# Interface mutations in an antibody Fv directed at a MalT-like TPR protein

## The starting complex

The target is a MalT-like TPR region domain-containing protein from Streptomyces antimycoticus, possibly just one domain of it.

Target sequence: MRRLTGDYAGASELAEQSLKLFRTLGNRHSEAKALQDLGRVQTELRTFTAATDLLARSRALFAEVGDTQGKRKH

Starting Fv: VH: QVQLVQSGAEVKKPGSSVKVSCKASGYNIFNHSVHWVRQAPGQGLEWIGYIFLVIELLEYNQKFKDKATITADESTNTAYMELSSLRSEDTAVYYCARLTMFRAYWGQGTLVTVSS VL: DIQMTQSPSTLSASVGDRVTITCSASSSVYDVHWYQQKPGKAPKLLIYTSSNLESGVPARFSGSGSGTEFTLTISSLQPDDFATYYCHQDDSYPLTFGQGTKVEVK

Folding the sequences together gives this model.
């Protein structure tokens, strides 16, 4: 794989492909991490509205995953 | 600044083929997706497929799988779409685009007219 | 395939009107994007990920919705807003667009 050093917009598109894959697979924890990673990349690109939205979605999904795990303790 | 410039309009006879080019500037197409979208006269937008070189992805809308061939040449920073076995219903404006969750950059479009 | 159905297909409106366009997905999607297109021009992104305004887009445009139902709203229609609008999903392949909503002069 060619190196993407210094191309944050290219890194963002790669992360979008990962997010799409994890959504298709139903891997909610990896999806939450992909949203977090995307949010951090958007911060580097200075697209702060997108970054805030992505990080909020990530936090909500991490909470959902934790809540589901708590329910299984019954 | 990101820009996509497409080759000029084409008038073709049924049964022939056409190859539309899409030259990117301001970025390296190797690290970014290039999508193809068509719009027949008076109609909406239809996604044809895309290529993403760095991860070797090439995906087609099933409708266009036997009609369109998408390629790209990193050395000239240019993507291509070839349409084969042209019919009158292939008459449309064809766009190349970089489409992401956050941004969209479109070429100016290439009118392909198929008439006898 | 996820079909995107817009309503209405054509809308006649006057400058100053509040315009609402709906987009219904045949199955749940995470987000839709909204494009504006004028004759002879490429589509222009207005709203990405359902509710976020693209840079340079006037604040009179807004988007909302989730799941299968999404809306684009123009709070006070301006002369520059007469155009065709498309919703777009990039959640599932093939990528699909709504059939379009033409907003024209009443």
């Amino acid at each position: 794989m060619r190196r993407l050093t210094g191309d944050y917009a290219g890194a963002s598109e790669l992360a979008e492909q990962s997010l799409k894959l994890f959504r298709t697979l139903g891997n909610r924890h990896s999806e939450a991490k992909a949203l977090q990673d995307l949010g951090r990349v958007q911060t580097e690109l200075r697209t702060f509205t997108a970054a805030t939205d992505l990080l909020a979605r990530s936090r909500a999904l991490f909470a959902e995953v934790g809540d589901t795990q708590g329910k299984r303790k019954h | 600044q990101v820009q996509l410039v497409q080759s000029g309009a084409e008038v073709k006879k049924p049964g022939s083929s056409v190859k539309v080019s899409c030259k990117a500037s301001g970025y390296n197409i190797f690290n970014h997706s290039v999508h193809w979208v068509r719009q027949a006269p008076g109609q909406g937008l239809e996604w044809i497929g895309y290529i993403f070189l760095v991860i070797e992805l090439l995906e087609y809308n099933q409708k266009f799988k036997d009609k369109a061939t998408i390629t790209a040449d990193e050395s000239t920073n240019t993507a291509y779409m070839e349409l084969s076995s042209l019919r009158s219903e292939d008459t449309a404006v064809y766009y190349c685009a970089r489409l992401t969750m956050f941004r969209a950059y479109w070429g100016q479009g290439t009118l392909v007219t198929v008439s006898s | 395939d996820i079909q995107m159905t817009q309503s209405p297909s054509t809308l006649s409106a006057s400058v100053g009107d509040r315009v609402t366009i709906t987009c219904s997905a045949s199955s749940s999607v995470y987000d839709v994007h909204w494009y504006q297109q004028k004759p002879g021009k490429a589509p222009k992104l207005l709203i990405y990920t359902s509710s976020n305004l693209e840079s340079g887009v006037p604040a009179r445009f807004s988007g909302s919705g989730s799941g299968t139902e999404f809306t684009l709203t123009i709070s006070s229609l301006q002369p520059d807003d007469f155009a065709t609008y498309y919703c777009h999903q990039d959640d599932s392949y093939p990528l699909t667009f709504g059939q379009g909503t033409k907003v024209e002069v009443k």

All structures and effects described here come from computational prediction, with no laboratory measurement. Numbering is sequential along each chain. Antibody residues are labelled heavy-chain or light-chain, and unlabelled residues belong to the target.

The Fv lies across a mostly helical surface. CDR-H1 reaches from R2 to E13, and CDR-H2 covers L14 and Q17. CDR-H3 sits centrally, with heavy-chain M101 against E16 and L19 and heavy-chain F102 extending toward L38 and L54. The light chain meets K20 and R23 on one helix and A50, D53 and R57 on another. Each design is compared with the parent sequence, the best one found up to that point.

## CDR-H3 and the light-chain loops

Design 1 combines heavy-chain F102T with light-chain T49Y. The phenylalanine contacts E16, L38, Q42, A50 and L54, whereas the CDR-L2 threonine only grazes D53 and R57. Next to the parent sequence, the variant is predicted to bind far worse. The new tyrosine reaches L54, but the new threonine hardly meets Q42 and A50. Lost nonpolar burial is a plausible cause, although the two mutations cannot be separated.

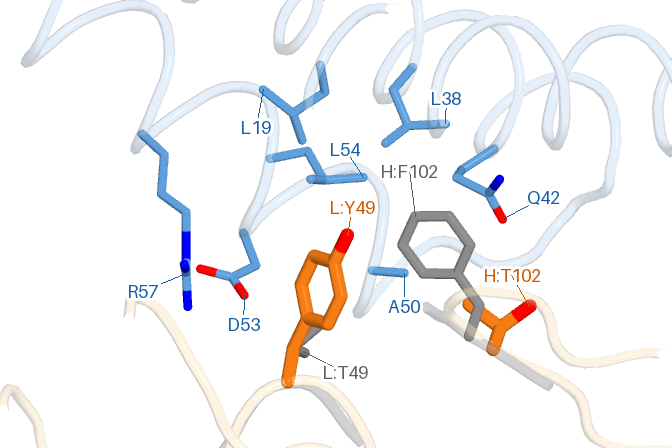
Heavy-chain F102T and light-chain T49Y near Q42, A50 and L54, with old side chains gray, new ones orange and target residues blue. Here and below, any dashes link polar atoms that lie close in one sampled model; the text goes by what most predictions agree on, which may be fewer bonds.

Design 2 carries heavy-chain Y50R and light-chain Y30F/Y93F. These tyrosines hydrogen-bond to Q17, R28 and K20, respectively, and the light-chain pair also rest against R23 and K20. After these mutations, computed affinity is about the same, and the parent sequence stays. Arginine maintains the bond to Q17, while the phenylalanines keep the packing without the hydrogen bonds. The two light-chain hydroxyls therefore appear dispensable.

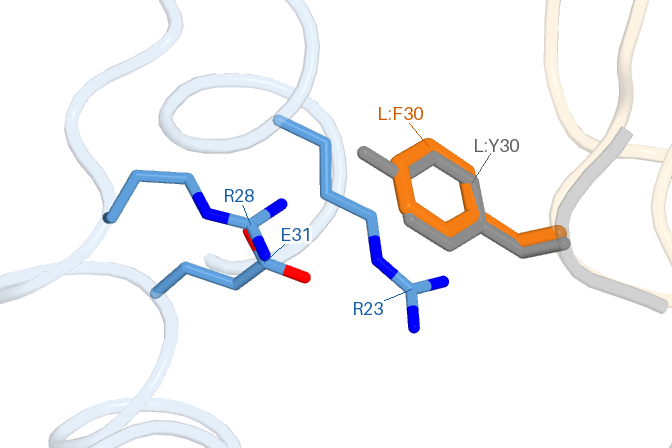
Light-chain Y30F with R23, R28 and E31.

Design 3 joins heavy-chain F102I to light-chain N52Y/S92N. The phenylalanine spans the patch from E16 to L54, the CDR-L2 asparagine hydrogen-bonds to D53, and the CDR-L3 serine has no stable contact. The modelled consequence for complex formation is a large loss. Isoleucine reaches only Q42 and A50, tyrosine lies against T49 and D53 and keeps the hydrogen bond, and the new asparagine makes no lasting contact. Either the smaller central residue or the bulkier CDR-L2 residue could be responsible.

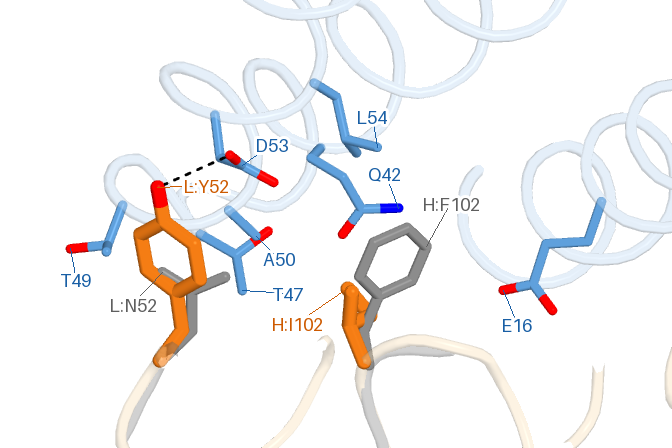
Heavy-chain F102I and light-chain N52Y near Q42, T49, A50 and D53.

Design 4 introduces light-chain Y30W/L95T. The CDR-L1 tyrosine contacts R23 and R28, and the CDR-L3 leucine brushes K20. Predicted affinity goes down. Tryptophan lies against R23 and E31 without the bond to R28, and threonine has no steady contact. Since design 2 tolerates losing that bond, the larger ring or altered CDR-L3 packing is a likelier cause.

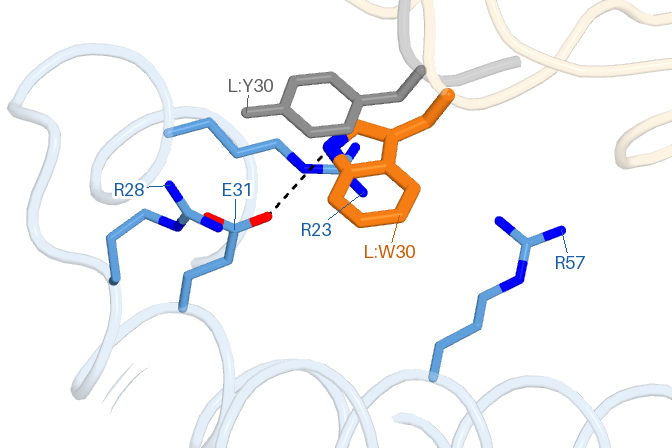
Light-chain Y30W with R23, R28, E31 and R57.

## CDR-H2 and the central patch

Design 5 combines heavy-chain F52Y/F102I with light-chain L95W. The CDR-H2 phenylalanine covers E13, L14 and Q17, the CDR-H3 phenylalanine occupies the central patch, and the leucine skims K20. Binding is predicted to improve, and this becomes the parent sequence.

The tyrosine adds a hydrogen bond to the L14 backbone, isoleucine again contacts Q42 and A50, and tryptophan remains marginal to K20. Light-chain D90 gains a salt bridge with K20, while heavy-chain R98 loses one with E13. The new polar contacts may explain the gain, but no mutation is isolated. Heavy-chain F102I is evidently tolerable here, which shifts suspicion in design 3 toward light-chain N52Y.

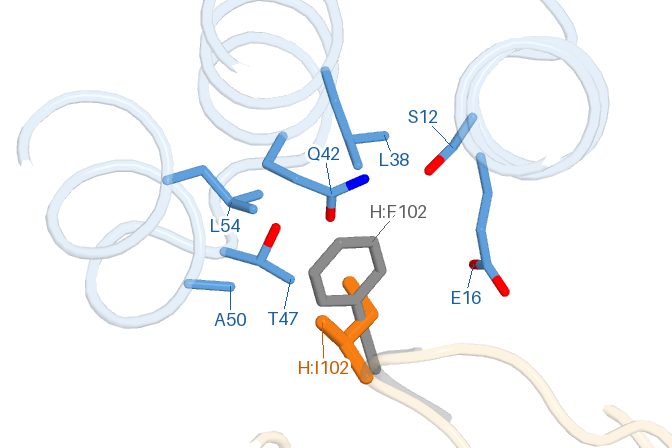
Heavy-chain F102I with E16, L38, Q42, A50 and L54.

Design 6 pairs heavy-chain Y50R with light-chain T49L. The tyrosine now only grazes Q17, and the threonine makes a backbone hydrogen bond to R57. The calculation points to an affinity gain, and both mutations are carried forward. Arginine restores a hydrogen bond to Q17, and leucine adds nonpolar contact with L54 while preserving the backbone bond. Both suit their partners chemically, so either may contribute.

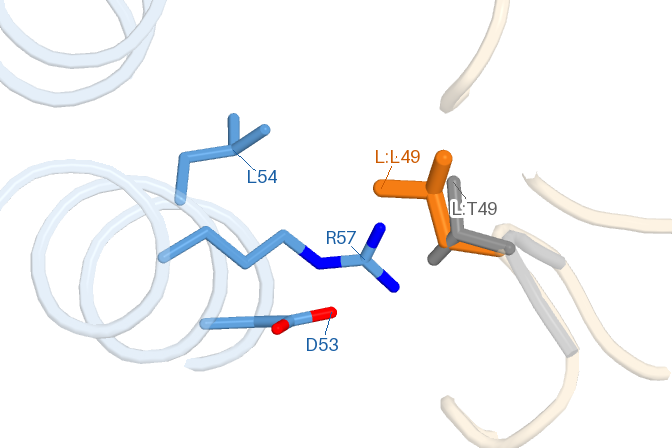
Light-chain T49L with D53, L54 and R57.

Design 7 carries heavy-chain H32D/I55W. The CDR-H1 histidine lies against A9 and G10 and hydrogen-bonds to E13, while the CDR-H2 isoleucine touches Q17. The variant is predicted to bind far worse than the parent sequence. The complex cannot be modelled reliably, so new contacts are unknown. Aspartate might be repelled by E13, or tryptophan might crowd Q17.

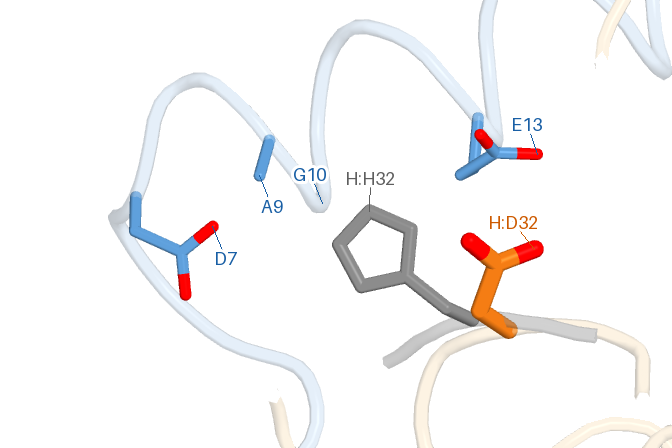
Heavy-chain H32D with D7, A9, G10 and E13.

Design 8 combines the reversion heavy-chain Y52F with light-chain N52Y. The tyrosine contacts E13, Q17 and the L14 backbone, and the asparagine contacts T49 and D53. After these mutations, modelled affinity is much lower. Phenylalanine cannot make the L14 hydrogen bond. The light-chain tyrosine retains the asparagine's contacts, but light-chain Y48 loses a hydrogen bond to the A50 backbone. The missing hydroxyl, a disturbed CDR-L2 region or both may be at fault.

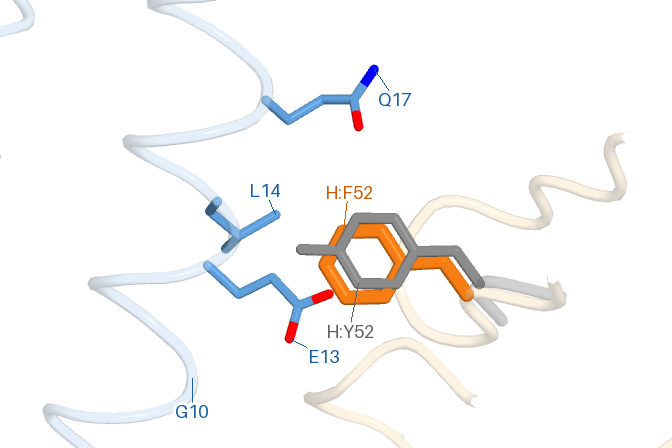
Heavy-chain Y52F with G10, E13, L14 and Q17.

## CDR-L2 and the surrounding surface

Design 9 joins heavy-chain I102L to light-chain L49T/N52Y. The isoleucine contacts Q42 and A50, the leucine L54 and R57, and the asparagine T49 and D53. The predicted effect on complex formation is a large loss. The new leucine reaches only Q42, threonine gives up L54, and tyrosine keeps the existing contacts, while the light-chain Y48 bond to A50 again disappears. A looser hold on the helix from A50 to R57 is the likely explanation.

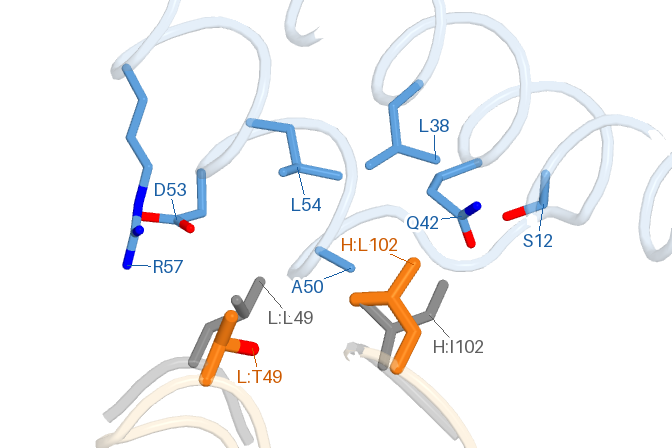
Heavy-chain I102L and light-chain L49T near Q42, A50, L54 and R57.

Design 10 pairs heavy-chain L57K with light-chain E54Q. The CDR-H2 leucine lightly touches Q17, and the CDR-L2 glutamate has no stable contact. Predicted affinity goes up, and the variant becomes the parent sequence. Neither new side chain engages the target steadily, so the contacts do not explain the gain. Both mutations make the Fv more positive, which might act indirectly.

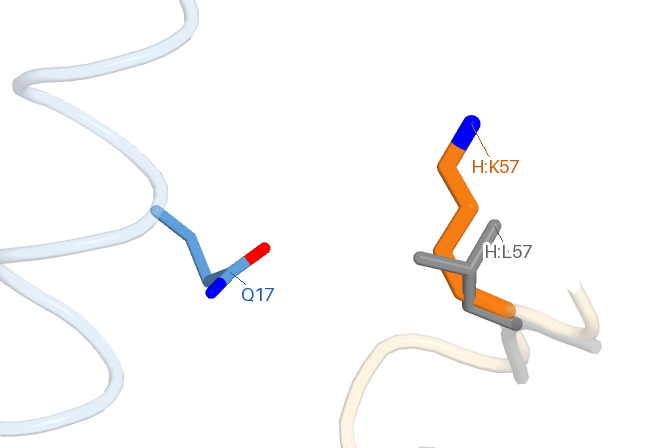
Heavy-chain L57K near Q17.

Design 11 combines heavy-chain I102N with light-chain Y30F. The isoleucine rests against Q42 and A50, and the tyrosine against R23. Modelled binding worsens. Asparagine hydrogen-bonds to Q42 but leaves A50, heavy-chain M101 shifts from L19 and K20 toward L38, and light-chain L49 loses L54. Phenylalanine keeps R23 and is tolerated in design 2, so the polar CDR-H3 residue is the more probable cause.

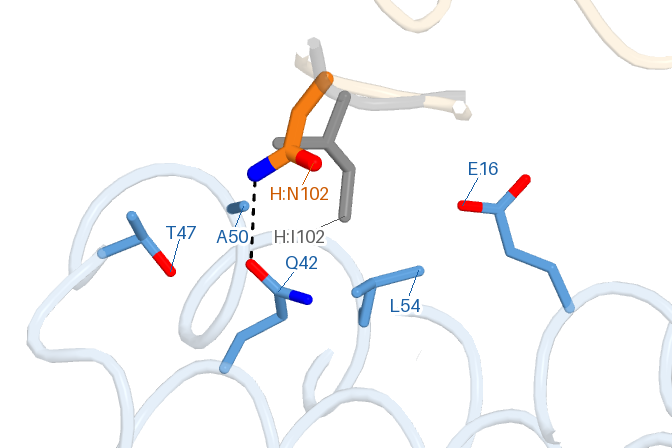
Heavy-chain I102N with E16, Q42, A50 and L54.

Design 12 carries heavy-chain F30E and light-chain L49Q. The CDR-H1 phenylalanine now lies against R3, and the leucine contacts L54 and R57. The calculation indicates an affinity loss. Glutamate forms a salt bridge with R2, and glutamine keeps the backbone bond to R57 but not the L54 contact. A probably exposed salt bridge seems insufficient to offset the lost packing.

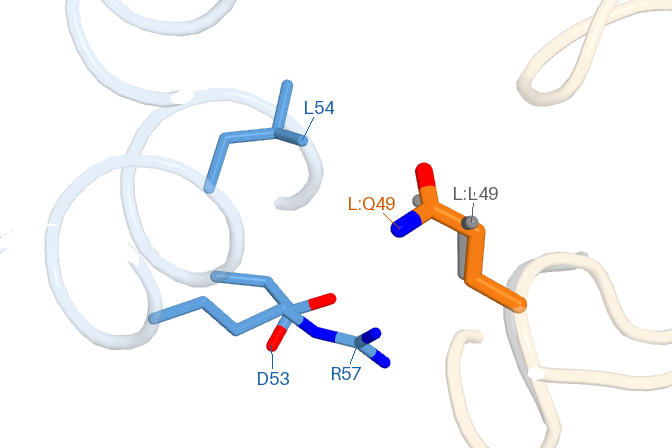
Light-chain L49Q with D53, L54 and R57.

## CDR-L1, CDR-H3 and the interface rim

Design 13 introduces light-chain Y30D/D31Y. The tyrosine lies along R23, and the aspartate forms a salt bridge with R57. Compared with the parent sequence, the variant is expected to bind far worse. The new aspartate pairs with R23 but approaches the like-charged E31. The new tyrosine contacts L54 and R57 without a salt bridge, and hydrogen bonds to A50 and R57 disappear. Moving the negative charge apparently exchanges a well-placed ion pair for a compromised one.

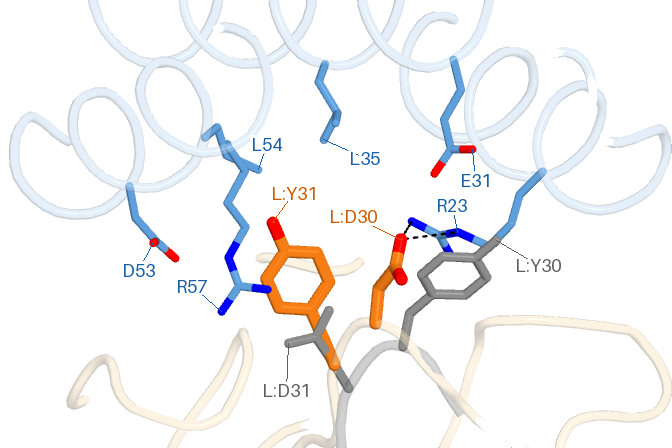
Light-chain Y30D/D31Y with R23, E31, L54 and R57.

Design 14 carries heavy-chain I102S/R103A. The isoleucine contacts Q42 and A50, and the arginine skims T47. After these mutations, computed affinity is much lower. Serine hydrogen-bonds to Q42, alanine has no steady contact, and heavy-chain M101 shifts as in design 11. A small polar residue again seems ill-suited to this patch, though removing the arginine may also affect the loop.

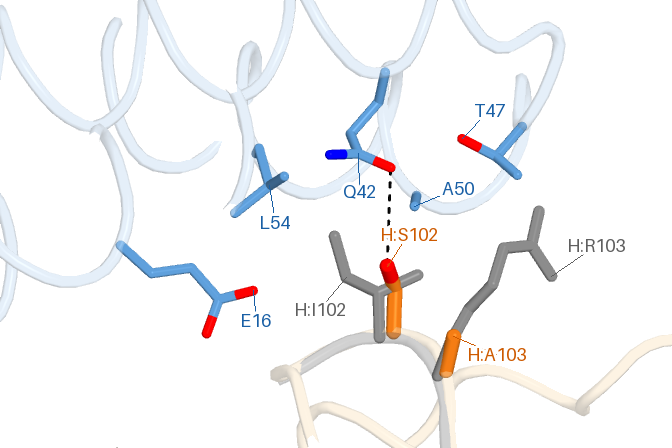
Heavy-chain I102S/R103A with Q42, T47, A50 and L54.

Design 15 pairs heavy-chain V54L with light-chain Y30N. The CDR-H2 valine has no stable contact, and the tyrosine rests against R23. The predicted effect on complex formation is essentially nil, and the parent sequence is retained. Leucine just reaches L14, and asparagine preserves the R23 contact, suggesting that an aromatic ring is unnecessary there.

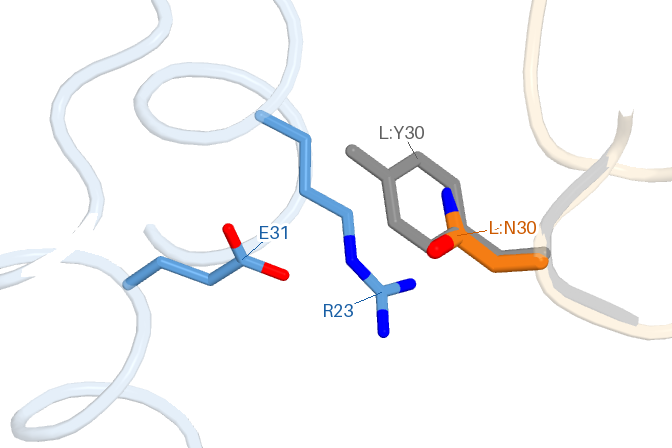
Light-chain Y30N with R23 and E31.

Design 16 introduces light-chain Y30E/D31Y, again replacing the tyrosine beside R23 and the aspartate paired with R57. Predicted affinity falls sharply. Glutamate touches R23 without a salt bridge and sits near E31, while tyrosine only grazes K20, R23 and R57. Charge repulsion and the lost ion pair probably outweigh new CDR-H1 contacts with R3 and G10.

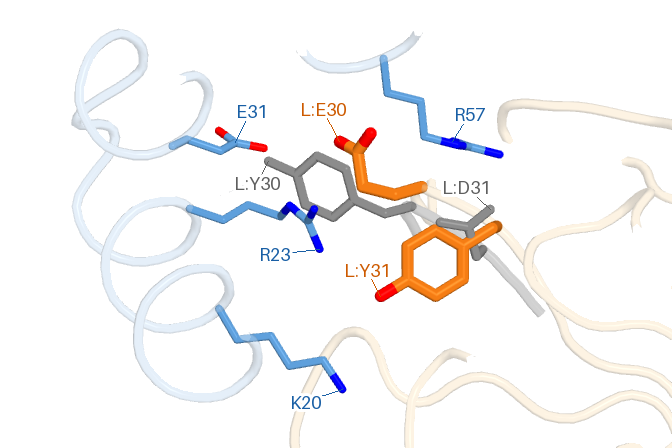
Light-chain Y30E/D31Y with K20, R23, E31 and R57.

Design 17 combines heavy-chain N28H with light-chain Y30D. The CDR-H1 asparagine has no lasting contact, and the tyrosine lies along R23. Binding is predicted to worsen. Histidine reaches R2, and aspartate again pairs with R23 close to E31, which may repel it. The decline is smaller than in design 13, consistent with an additional cost there from replacing light-chain D31.

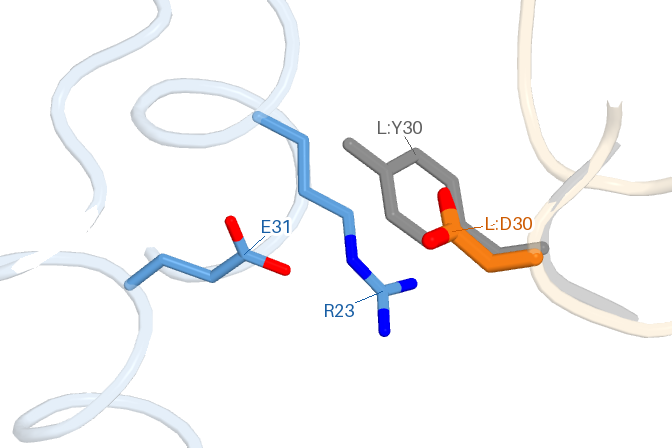
Light-chain Y30D with R23 and E31.

## The resulting Fv

The best sequence overall is design 10, which carries heavy-chain Y50R/F52Y/L57K/F102I and light-chain T49L/E54Q/L95W. Its interface is modelled with confidence, and it is predicted to bind far better than the starting Fv.

Final sequence: VH: QVQLVQSGAEVKKPGSSVKVSCKASGYNIFNHSVHWVRQAPGQGLEWIGRIYLVIEKLEYNQKFKDKATITADESTNTAYMELSSLRSEDTAVYYCARLTMIRAYWGQGTLVTVSS VL: DIQMTQSPSTLSASVGDRVTITCSASSSVYDVHWYQQKPGKAPKLLIYLSSNLQSGVPARFSGSGSGTEFTLTISSLQPDDFATYYCHQDDSYPWTFGQGTKVEVK

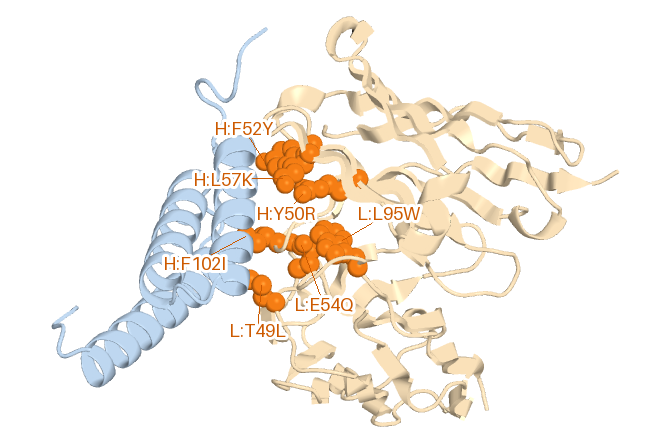
The whole final complex, with the target pale blue, the Fv pale orange and side chains that differ from the start as orange spheres.

## What the target wants from a binder

The predictions favor a nonpolar center flanked by specific polar contacts, although individual roles are inferred because mutations always occur together. Along the helix from E13 to K20, the favored arrangement has heavy-chain H32 and S33 hydrogen-bonding to E13, heavy-chain Y52 to the L14 backbone and heavy-chain R50 to Q17. Heavy-chain M101 covers E16, L19 and K20, and light-chain D90 pairs with K20.

The patch around Q42, A50 and L54 favors hydrophobic side chains, notably isoleucine at heavy-chain 102 and leucine at light-chain 49. Beside it, light-chain Y48 bonds to the A50 backbone, a compact light-chain N52 meets D53, and light-chain D31 pairs with R57. At light-chain 30, R23 appears to accept tyrosine, phenylalanine or asparagine.

The predictions disfavor polar residues at heavy-chain 102, tyrosine at light-chain 31 or 52, and acidic residues at light-chain 30, where E31 is close. Less certainly, they also argue against tryptophan at light-chain 30 or heavy-chain 55, and against an acid at heavy-chain 32 facing E13.